Designing an antibody Fv against Acidilobus lipoate-protein ligase

Target sequence: MGTCEVKARKGLIRVSSEVVGGVIARVSITGDFMVIPEDKVFELEESLVNTRFDRGEVSGVVRRVLQGSSLVGCSEEDFVDAIMCSGEGDAA

Starting heavy chain (HC) and light chain (LC), each numbered sequentially: VH: QVQLQESGAGLVKPSETLSLTCGVAGGSIGGHFWSWIRQPPGKGLEWIGEIYNKNIIFYNPSLKSRVTISVDTSKSQFSLKLSSVTAADTAVYYCARLEFSDDSIIGFAYWGQGTLVTVSS VL: DIQMTQSPSILSASVGDRVTITCRASQSIKSKLAWYQQKPGKAPTLVIYDAGKRQSGVPSRFSGTESGTEFTLTISSLQPDDFATYYCQQYYNQMFTFGQGTKLEIK

Modelled complex:
């Protein structure tokens, strides 16, 4: 299990994840960021479970789930970066 | 090359459940967004919904109360169930794969041939 | 819900003509628009994505442009194979919507 923080233009995105057999088994997205509507972040957490730990697939899921949402001071790429970073860095 | 093929009963009685399956060949079912799209005879296209995996399913709000989309990775199939059908649900039903280019959605590049489902007594 | 309105509903043209088909979105969709071609009895095929990018294998006579919420598909020199119904589709948000279609008929 790994944790990573990404500093967005306005705010902080923290992701904790567990990658098992090359697949995201668990993920938690927290921090100080603004996504409207807010429930899309819960949707994103749920959507990432059973997604292959691959930047292309993670990017696709992030973009599809957050599609049409208002991201204030942060970007879809900030979320992708944080997710990928969290799975590359194992929990200490 | 990925190939998609719809199958299921072509005739469904009013108030019953329309049930279709899309078989996926020539590629992986995992890691992709799979949609159902329908077209009433002589009319335009309506997106019904899509599935990525068991946790990620999106539905057209106008149909959400009657629609269920599921995926069976072991059979390389995904499915549509539409309950409480009426004559208004008569349409050609297509399955399709949502395509991405790098970091962007680009629409549906792979479609099944379509299957007509008629709702009639 | 983003509404896509196509015009005209029916367009009659001859081989060799330059034709244009218009699609208007009810709000900004930031170039997230695709054009599809559909022949009778066949599934739609993707022609243009991101308002102006041709899908692989699509002839160069097809092009797309945008101005605000108005999107245009142009066929610069109409060929016999181009007679079909054309649909636009937005993918700006999660709920995908299609235009009602433009039937391109031989004159």
């Amino acid at each position: 299990m790994g944790t990573c923080e990404v500093k967005a233009r306005k705010g902080l995105i923290r992701v904790s994840s567990e990658v098992v057999g090359g697949v995201i088994a668990r993920v938690s997205i927290t921090g100080d960021f603004m996504v409207i509507p807010e429930d899309k972040v819960f949707e994103l957490e749920e959507s990432l479970v059973n997604t292959r730990f691959d930047r292309g697939e993670v990017s696709g899921v992030v973009r599809r789930v957050l599609q049409g949402s208002s991201l204030v001071g942060c970007s879809e790429e900030d979320f992708v970066d944080a997710i990928m970073c969290s799975g590359e860095g194992d929990a200490a | 090359q990925v190939q998609l093929q719809e199958s299921g009963a072509g005739l469904v009685k009013p108030s019953e459940t329309l049930s279709l399956t899309c078989g996926v060949a020539g590629g992986s079912i995992g890691g992709h967004f799979w949609s159902w799209i329908r077209q009433p005879p002589g009319k335009g296209l309506e997106w019904i919904g899509e599935i990525y995996n068991k946790n990620i399913i999106f539905y057209n709000p106008s149909l959400k109360s009657r629609v269920t989309i599921s995926v069976d990775t072991s059979k390389s199939q995904f499915s549509l169930k539409l309950s409480s059908v009426t004559a208004a649900d008569t349409a050609v039903y297509y399955c399709a794969r949502l395509e991405f280019s790098d970091d962007s959605i680009i629409g549906f590049a792979y479609w099944g041939q379509g299957t007509l489902v008629t709702v009639s007594s | 819900d983003i509404q896509m309105t196509q015009s005209p509903s029916i367009l009659s043209a001859s081989v060799g003509d330059r034709v244009t088909i218009t699609c208007r979105a009810s709000q900004s969709i930031k170039s997230k628009l695709a054009w599809y071609q559909q022949k009778p009895g066949k599934a739609p095929t993707l022609v243009i994505y991101d308002a102006g990018k041709r899908q692989s294998g699509v002839p160069s006579r097809f092009s797309g442009t945008e101005s605000g919420t108005e999107f245009t598909l142009t066929i610069s020199s109409l060929q016999p194979d181009d007679f079909a119904t054309y649909y636009c589709q937005q993918y700006y948000n999660q709920m995908f919507t299609f235009g009602q279609g433009t039937k391109l008929e031989i004159k």

All structures and binding outcomes here are computed predictions, and none has been checked by experiment.

1. The starting Fv, our current lead, receives HC G31P, F33L and N53H. HC F33 rests against target G60, V61 and R64, while HC G31 grazes target E57 and HC N53 grazes target N50 and T51. This variant is predicted to lose affinity. It has no reliable modelled placement, and the three effects cannot be separated.

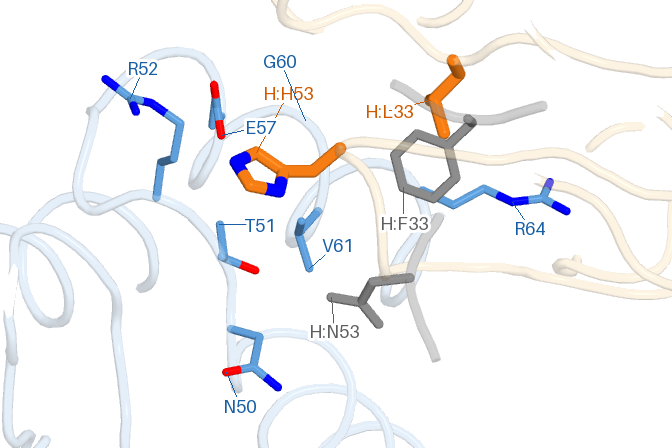
HC F33L and N53H near target N50, T51, G60, V61 and R64, with old side chains gray, new ones orange and target residues blue. Here and below, any dashes link polar atoms that lie close in one sampled model; the description keeps to bonds found in a majority of the models.

2. HC L98Y, F100D and S104I all alter CDR-H3. HC F100 lies against target G60, and HC L98 and S104 brush target R64 and R63, respectively. Predicted binding moves sharply downward. The new contacts are uncertain, though replacing a ring that covers the helix with a carboxylate may contribute.

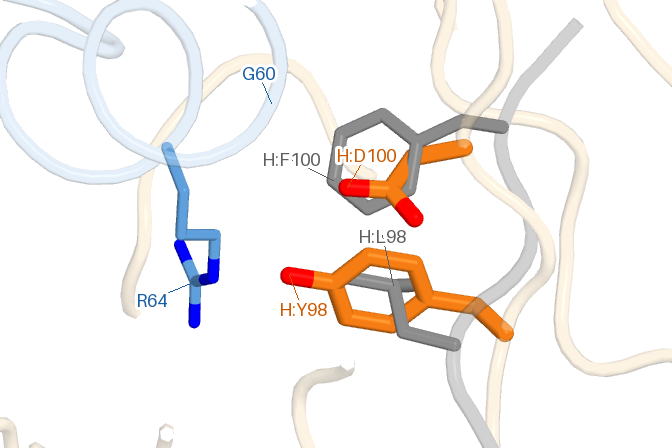
HC L98Y and F100D overlaid on the earlier pose, beside target G60 and R64.

3. LC F96Y adds a hydroxyl to a CDR-L3 ring that leans on target R64. The modelled complex is likely about as tight as the current lead's. The tyrosine contacts and hydrogen-bonds to target R64 and Q67, but these bonds may only repay the cost of displacing water. We keep LC F96.

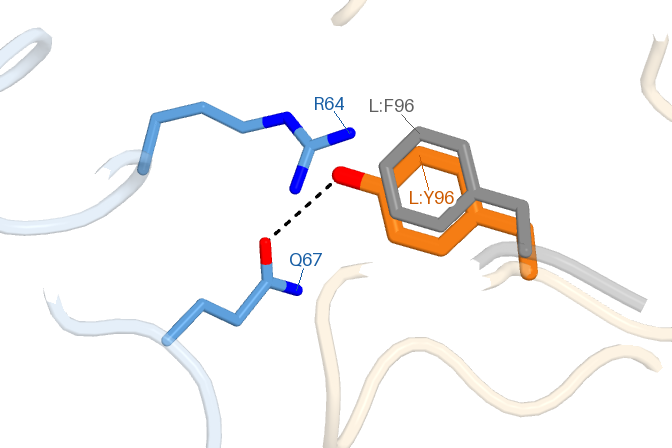
LC F96Y beside target R64 and Q67.

4. HC F33L now comes alone, changing the CDR-H1 ring that covers target G60, V61 and R64. Predicted affinity sinks far below the current lead's, and no dependable pose emerges. Leucine is also hydrophobic, so the ring's breadth and flatness probably matter where glycine leaves the target helix exposed.

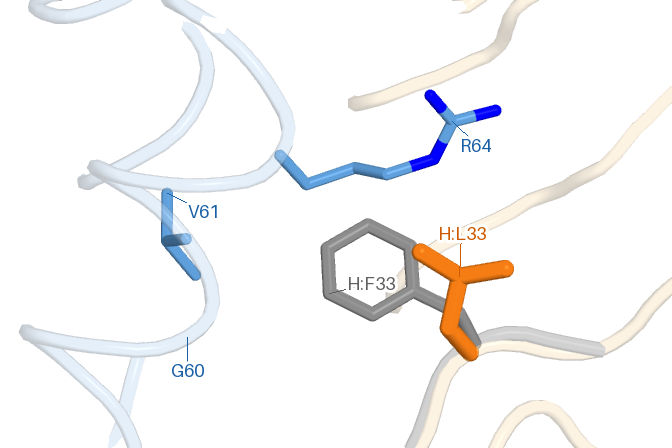
HC F33L superimposed on the earlier pose, with target G60, V61 and R64.

5. HC S104K replaces a small CDR-H3 residue that just reaches target R63. The variant is expected to lose much of its affinity. Its placement is unresolved, but a long, positive side chain could crowd the loop or repel that arginine.

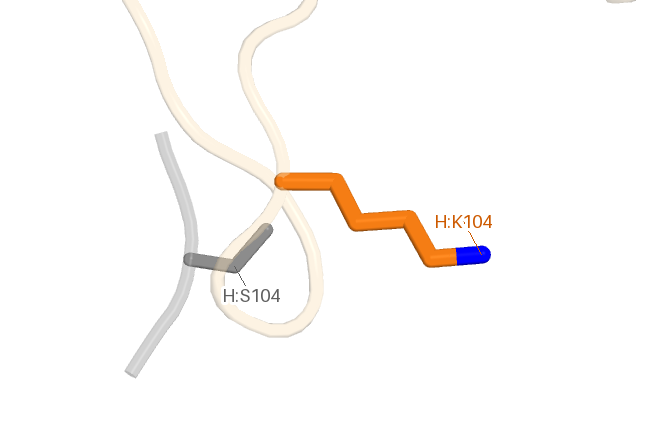
HC S104K, with no target residue near enough to be drawn.

6. This design combines HC E50Y, HC L98I and LC N93F. HC E50 forms a salt bridge with target R64, which HC L98 skims, and LC N93 lightly meets target R64, Q67 and G68. Computed binding heads steeply downward, with no trustworthy pose. Losing the salt bridge is a plausible cause, although the mutation is not isolated.

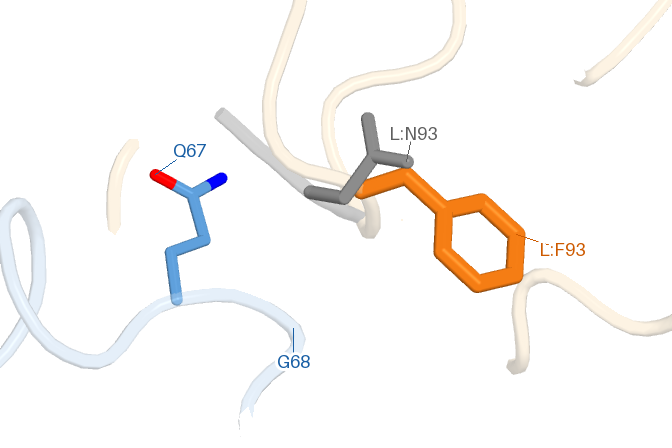
LC N93F laid over the earlier pose, near target Q67 and G68.

7. HC Y52K replaces a CDR-H2 tyrosine that contacts target T51 and V61 and hydrogen-bonds to target E57. The predicted complex is far looser than the current lead's. Where the lysine settles is unclear; in this background, it apparently cannot make up for the tyrosine.

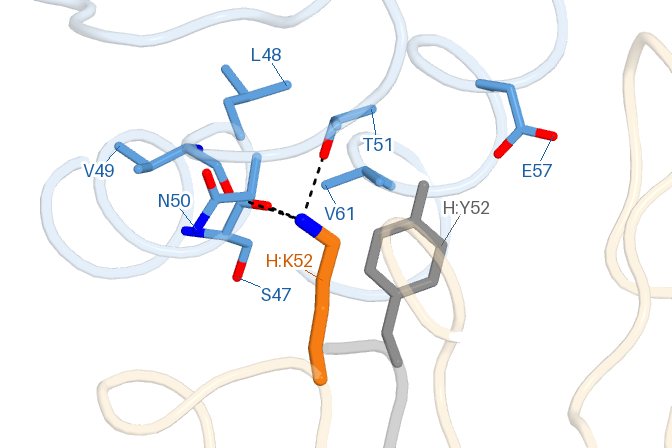
HC Y52K among target residues including T51, E57 and V61.

8. HC Y52K returns with HC D103E and LC Q94T. HC D103 touches target R63 and bonds to it through its own backbone. LC Q94 hydrogen-bonds to target K40, R64 and the V65 backbone. Predicted affinity rises above the current lead's, and all three mutations are carried forward. HC K52 forms a salt bridge with target E57 and still touches V61, while HC E103 adds a salt bridge with target R63. LC T94 keeps only its backbone bond to target R64, and HC N55 switches its hydrogen bond from the target V49 backbone to N50. Charge pairing may help, but HC Y52K alone was harmful, so its effect seems to depend on its companions.

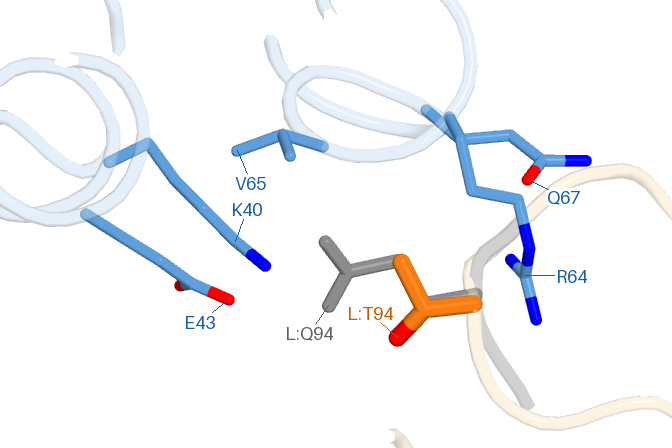
LC Q94T with target K40, E43, R64, V65 and Q67.

9. HC K54L changes a CDR-H2 lysine in marginal contact with target N50. The variant is predicted to suffer a large loss of affinity. No convincing pose results, and so slight an original contact does not explain the drop.

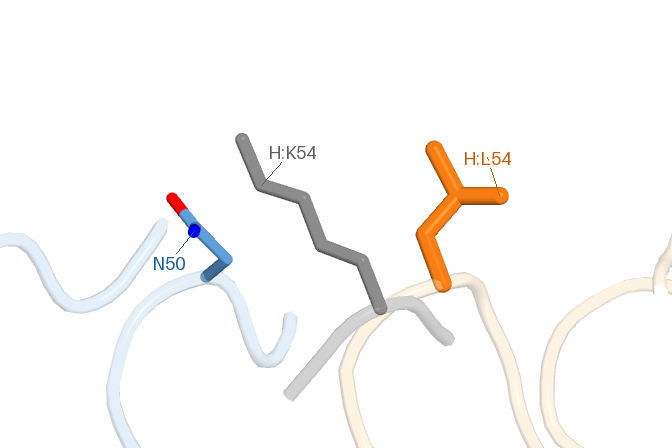
HC K54L next to target N50.

10. Next come HC I105D, LC N93E and LC F96W. HC I105 sits against target R64 and Q67, LC F96 also meets R64, and LC N93 skirts the same patch. The expected direction for binding is strongly downward, and the geometry is uncertain. Burying new charges or fitting a larger ring could each be costly.

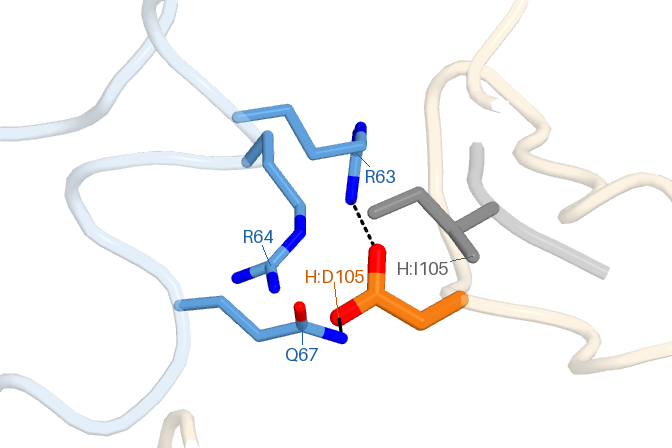
HC I105D beside target R63, R64 and Q67.

11. HC I105V trims one carbon from the CDR-H3 side chain lying along target R64 and Q67. The computed complex is likely looser than the current lead's. The variant cannot be placed with confidence, but valine may be too short to fill the space.

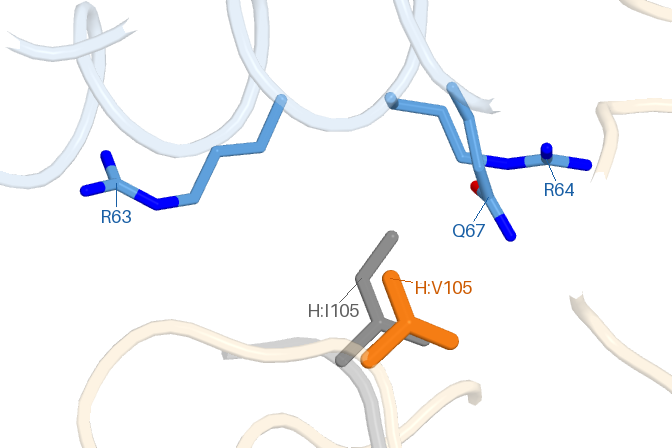
HC I105V near target R63, R64 and Q67.

12. HC I105N swaps the same isoleucine, against target R64 and Q67, for a polar residue of similar size. Modelled affinity falls far below the current lead's, without a settled pose. Since valine costs less, this position probably needs a nonpolar surface to meet the carbon stems of those target side chains.

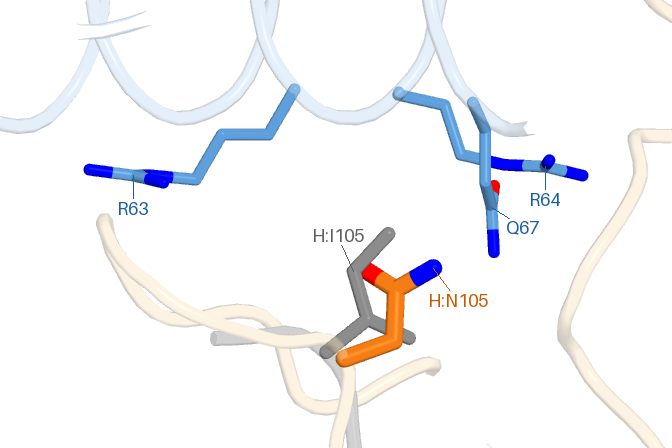
HC I105N overlaid on the earlier pose, with target R63, R64 and Q67.

13. HC L98R changes a leucine at the base of CDR-H3 that only grazes target R64. The variant is expected to lose affinity heavily. Its contacts are unknown, but arginine might repel target R64 or disturb the loop's own packing.

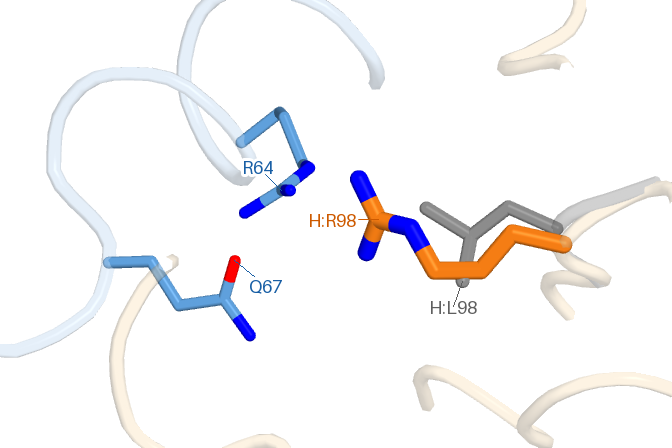
HC L98R superimposed on the earlier pose, near target R64 and Q67.

14. This design joins HC G31R, LC N93H and LC T94E. HC G31 brushes target E57, LC N93 borders target R64, Q67 and G68, and the LC T94 backbone bonds to target R64. Predicted binding turns sharply downward. With three larger side chains and no reliable structure, we cannot assign the cause.

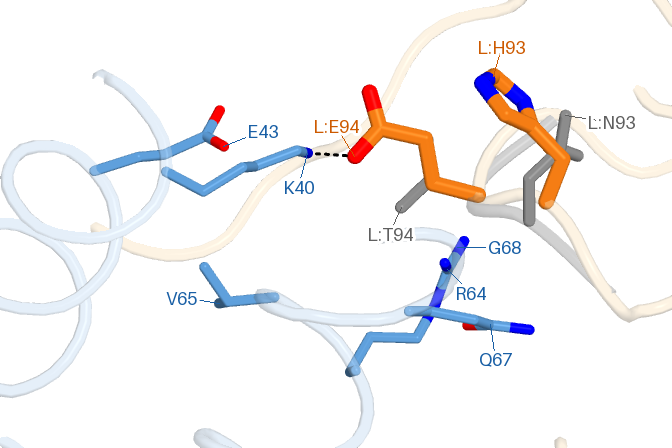
LC T94E and N93H near target K40, E43, R64, Q67 and G68.

15. HC K52R, F100D and I105V alter the salt bridge to target E57, the ring over target G60 and the contact with target R64 and Q67. The complex is predicted to be much looser than the current lead's, and its arrangement is unclear. HC I105V alone costs less, suggesting that one or both of the others add to the loss.

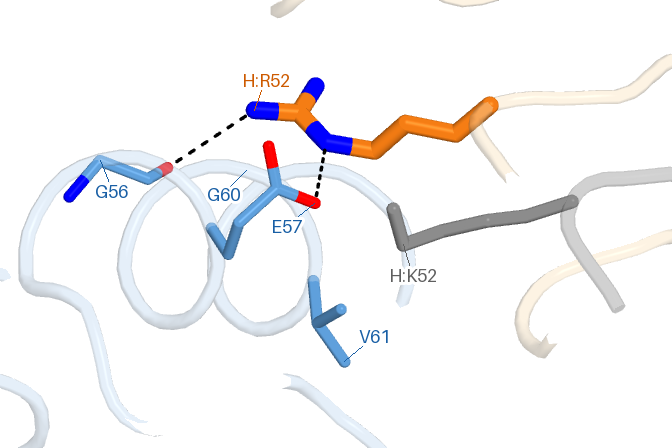
HC K52R with target G56, E57, G60 and V61.

16. LC N93S shortens the CDR-L3 residue in glancing contact with target R64, Q67 and G68. Computed affinity drops below the current lead's. Serine still brushes target R64 and Q67 but no longer reaches G68, a small difference that does not clearly explain the result.

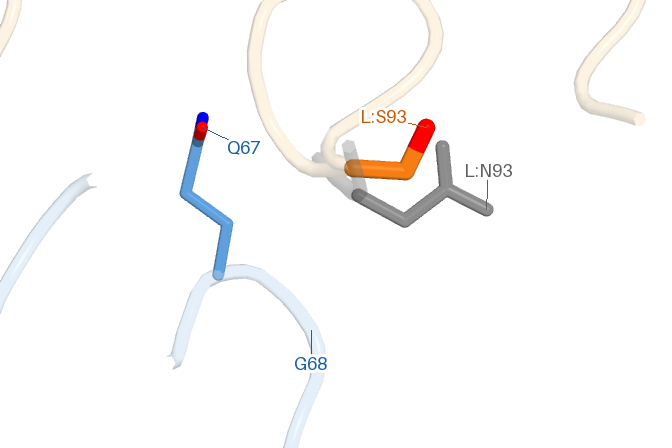
LC N93S beside target Q67 and G68.

17. HC I56L moves the branch point of a CDR-H2 side chain nestled against target S47 and V61. The variant is predicted to gain greatly in affinity and becomes the current lead. Leucine keeps both contacts and reaches target V65, which HC F58 gives up. Nearby, HC K52 now presses against target E57, HC N55 meets target V49, and HC N53 hydrogen-bonds to the target N50 backbone. The new shape probably lets the whole loop seat better.

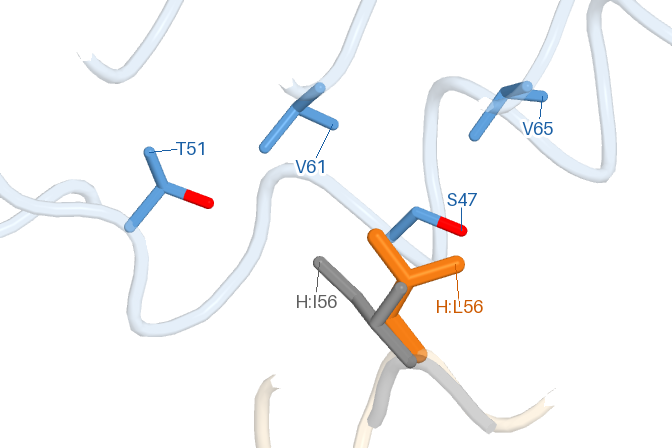
HC I56L among target S47, T51, V61 and V65.

18. HC G31H adds a side chain where CDR-H1 scarcely meets target E57. Predicted binding moves downward. Histidine contacts target R52 and E57 and hydrogen-bonds to the latter, and HC F58 regains target V65. However, HC K52, N53 and N55 lose the contacts they had just gained, suggesting that the histidine unseats CDR-H2.

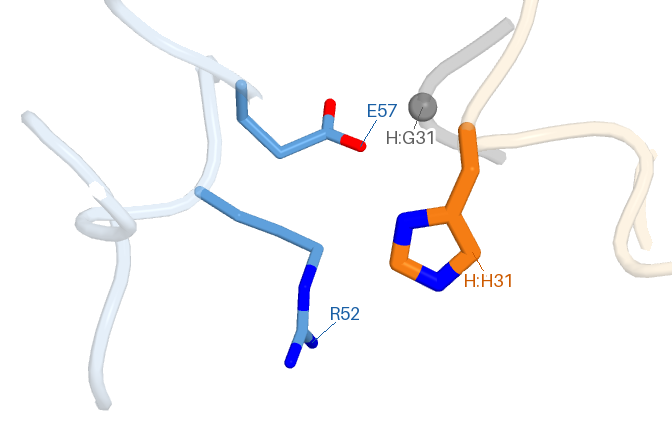
HC G31H beside target R52 and E57.

The best design overall is design 17, which carries HC Y52K, I56L and D103E with LC Q94T and is predicted to bind far better than the start.

Final sequences: VH: QVQLQESGAGLVKPSETLSLTCGVAGGSIGGHFWSWIRQPPGKGLEWIGEIKNKNLIFYNPSLKSRVTISVDTSKSQFSLKLSSVTAADTAVYYCARLEFSDESIIGFAYWGQGTLVTVSS VL: DIQMTQSPSILSASVGDRVTITCRASQSIKSKLAWYQQKPGKAPTLVIYDAGKRQSGVPSRFSGTESGTEFTLTISSLQPDDFATYYCQQYYNTMFTFGQGTKLEIK

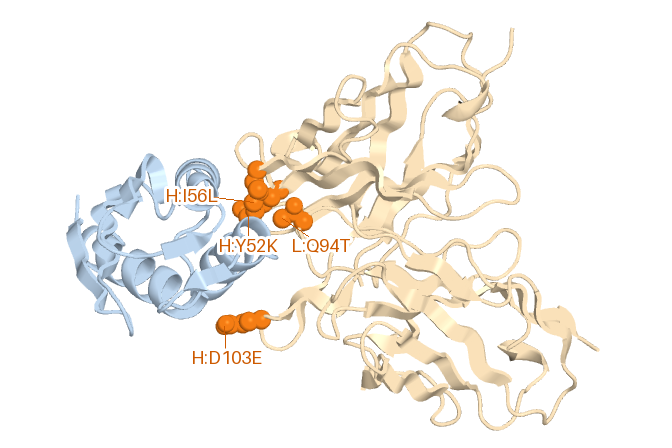
The whole final complex, with the target pale blue, the binder pale orange and the side chains that differ from the start as orange spheres.

The predictions favor a binder that encloses target R64 and covers the neighboring helix surface at G60 and V61. Aromatic rings at HC 33, 58 and 100 and LC 96 do this, together with isoleucine at HC 105 and a charge-pairing glutamate at HC 50. Leucine is preferred at HC 56, against target S47, V61 and V65.

Around this core, CDR-H2 asparagines hydrogen-bond to target N50, and the CDR-L3 backbone bonds to target R64, Q67 and G68. Lysine at HC 52 pairs with target E57 but is favored only in the combination with HC E103 and LC T94. In the final model, HC E103 bonds to target S59 and R63, yet lacks its earlier salt bridge and lies near the like charge of target E77, so its role is uncertain.

The predictions argue against leucine at HC 33 or 54, a smaller or polar residue at HC 105, positive charge at HC 98 or 104, and shortening LC N93. They also favor leaving glycine at HC 31, where a new contact can come at the expense of existing ones.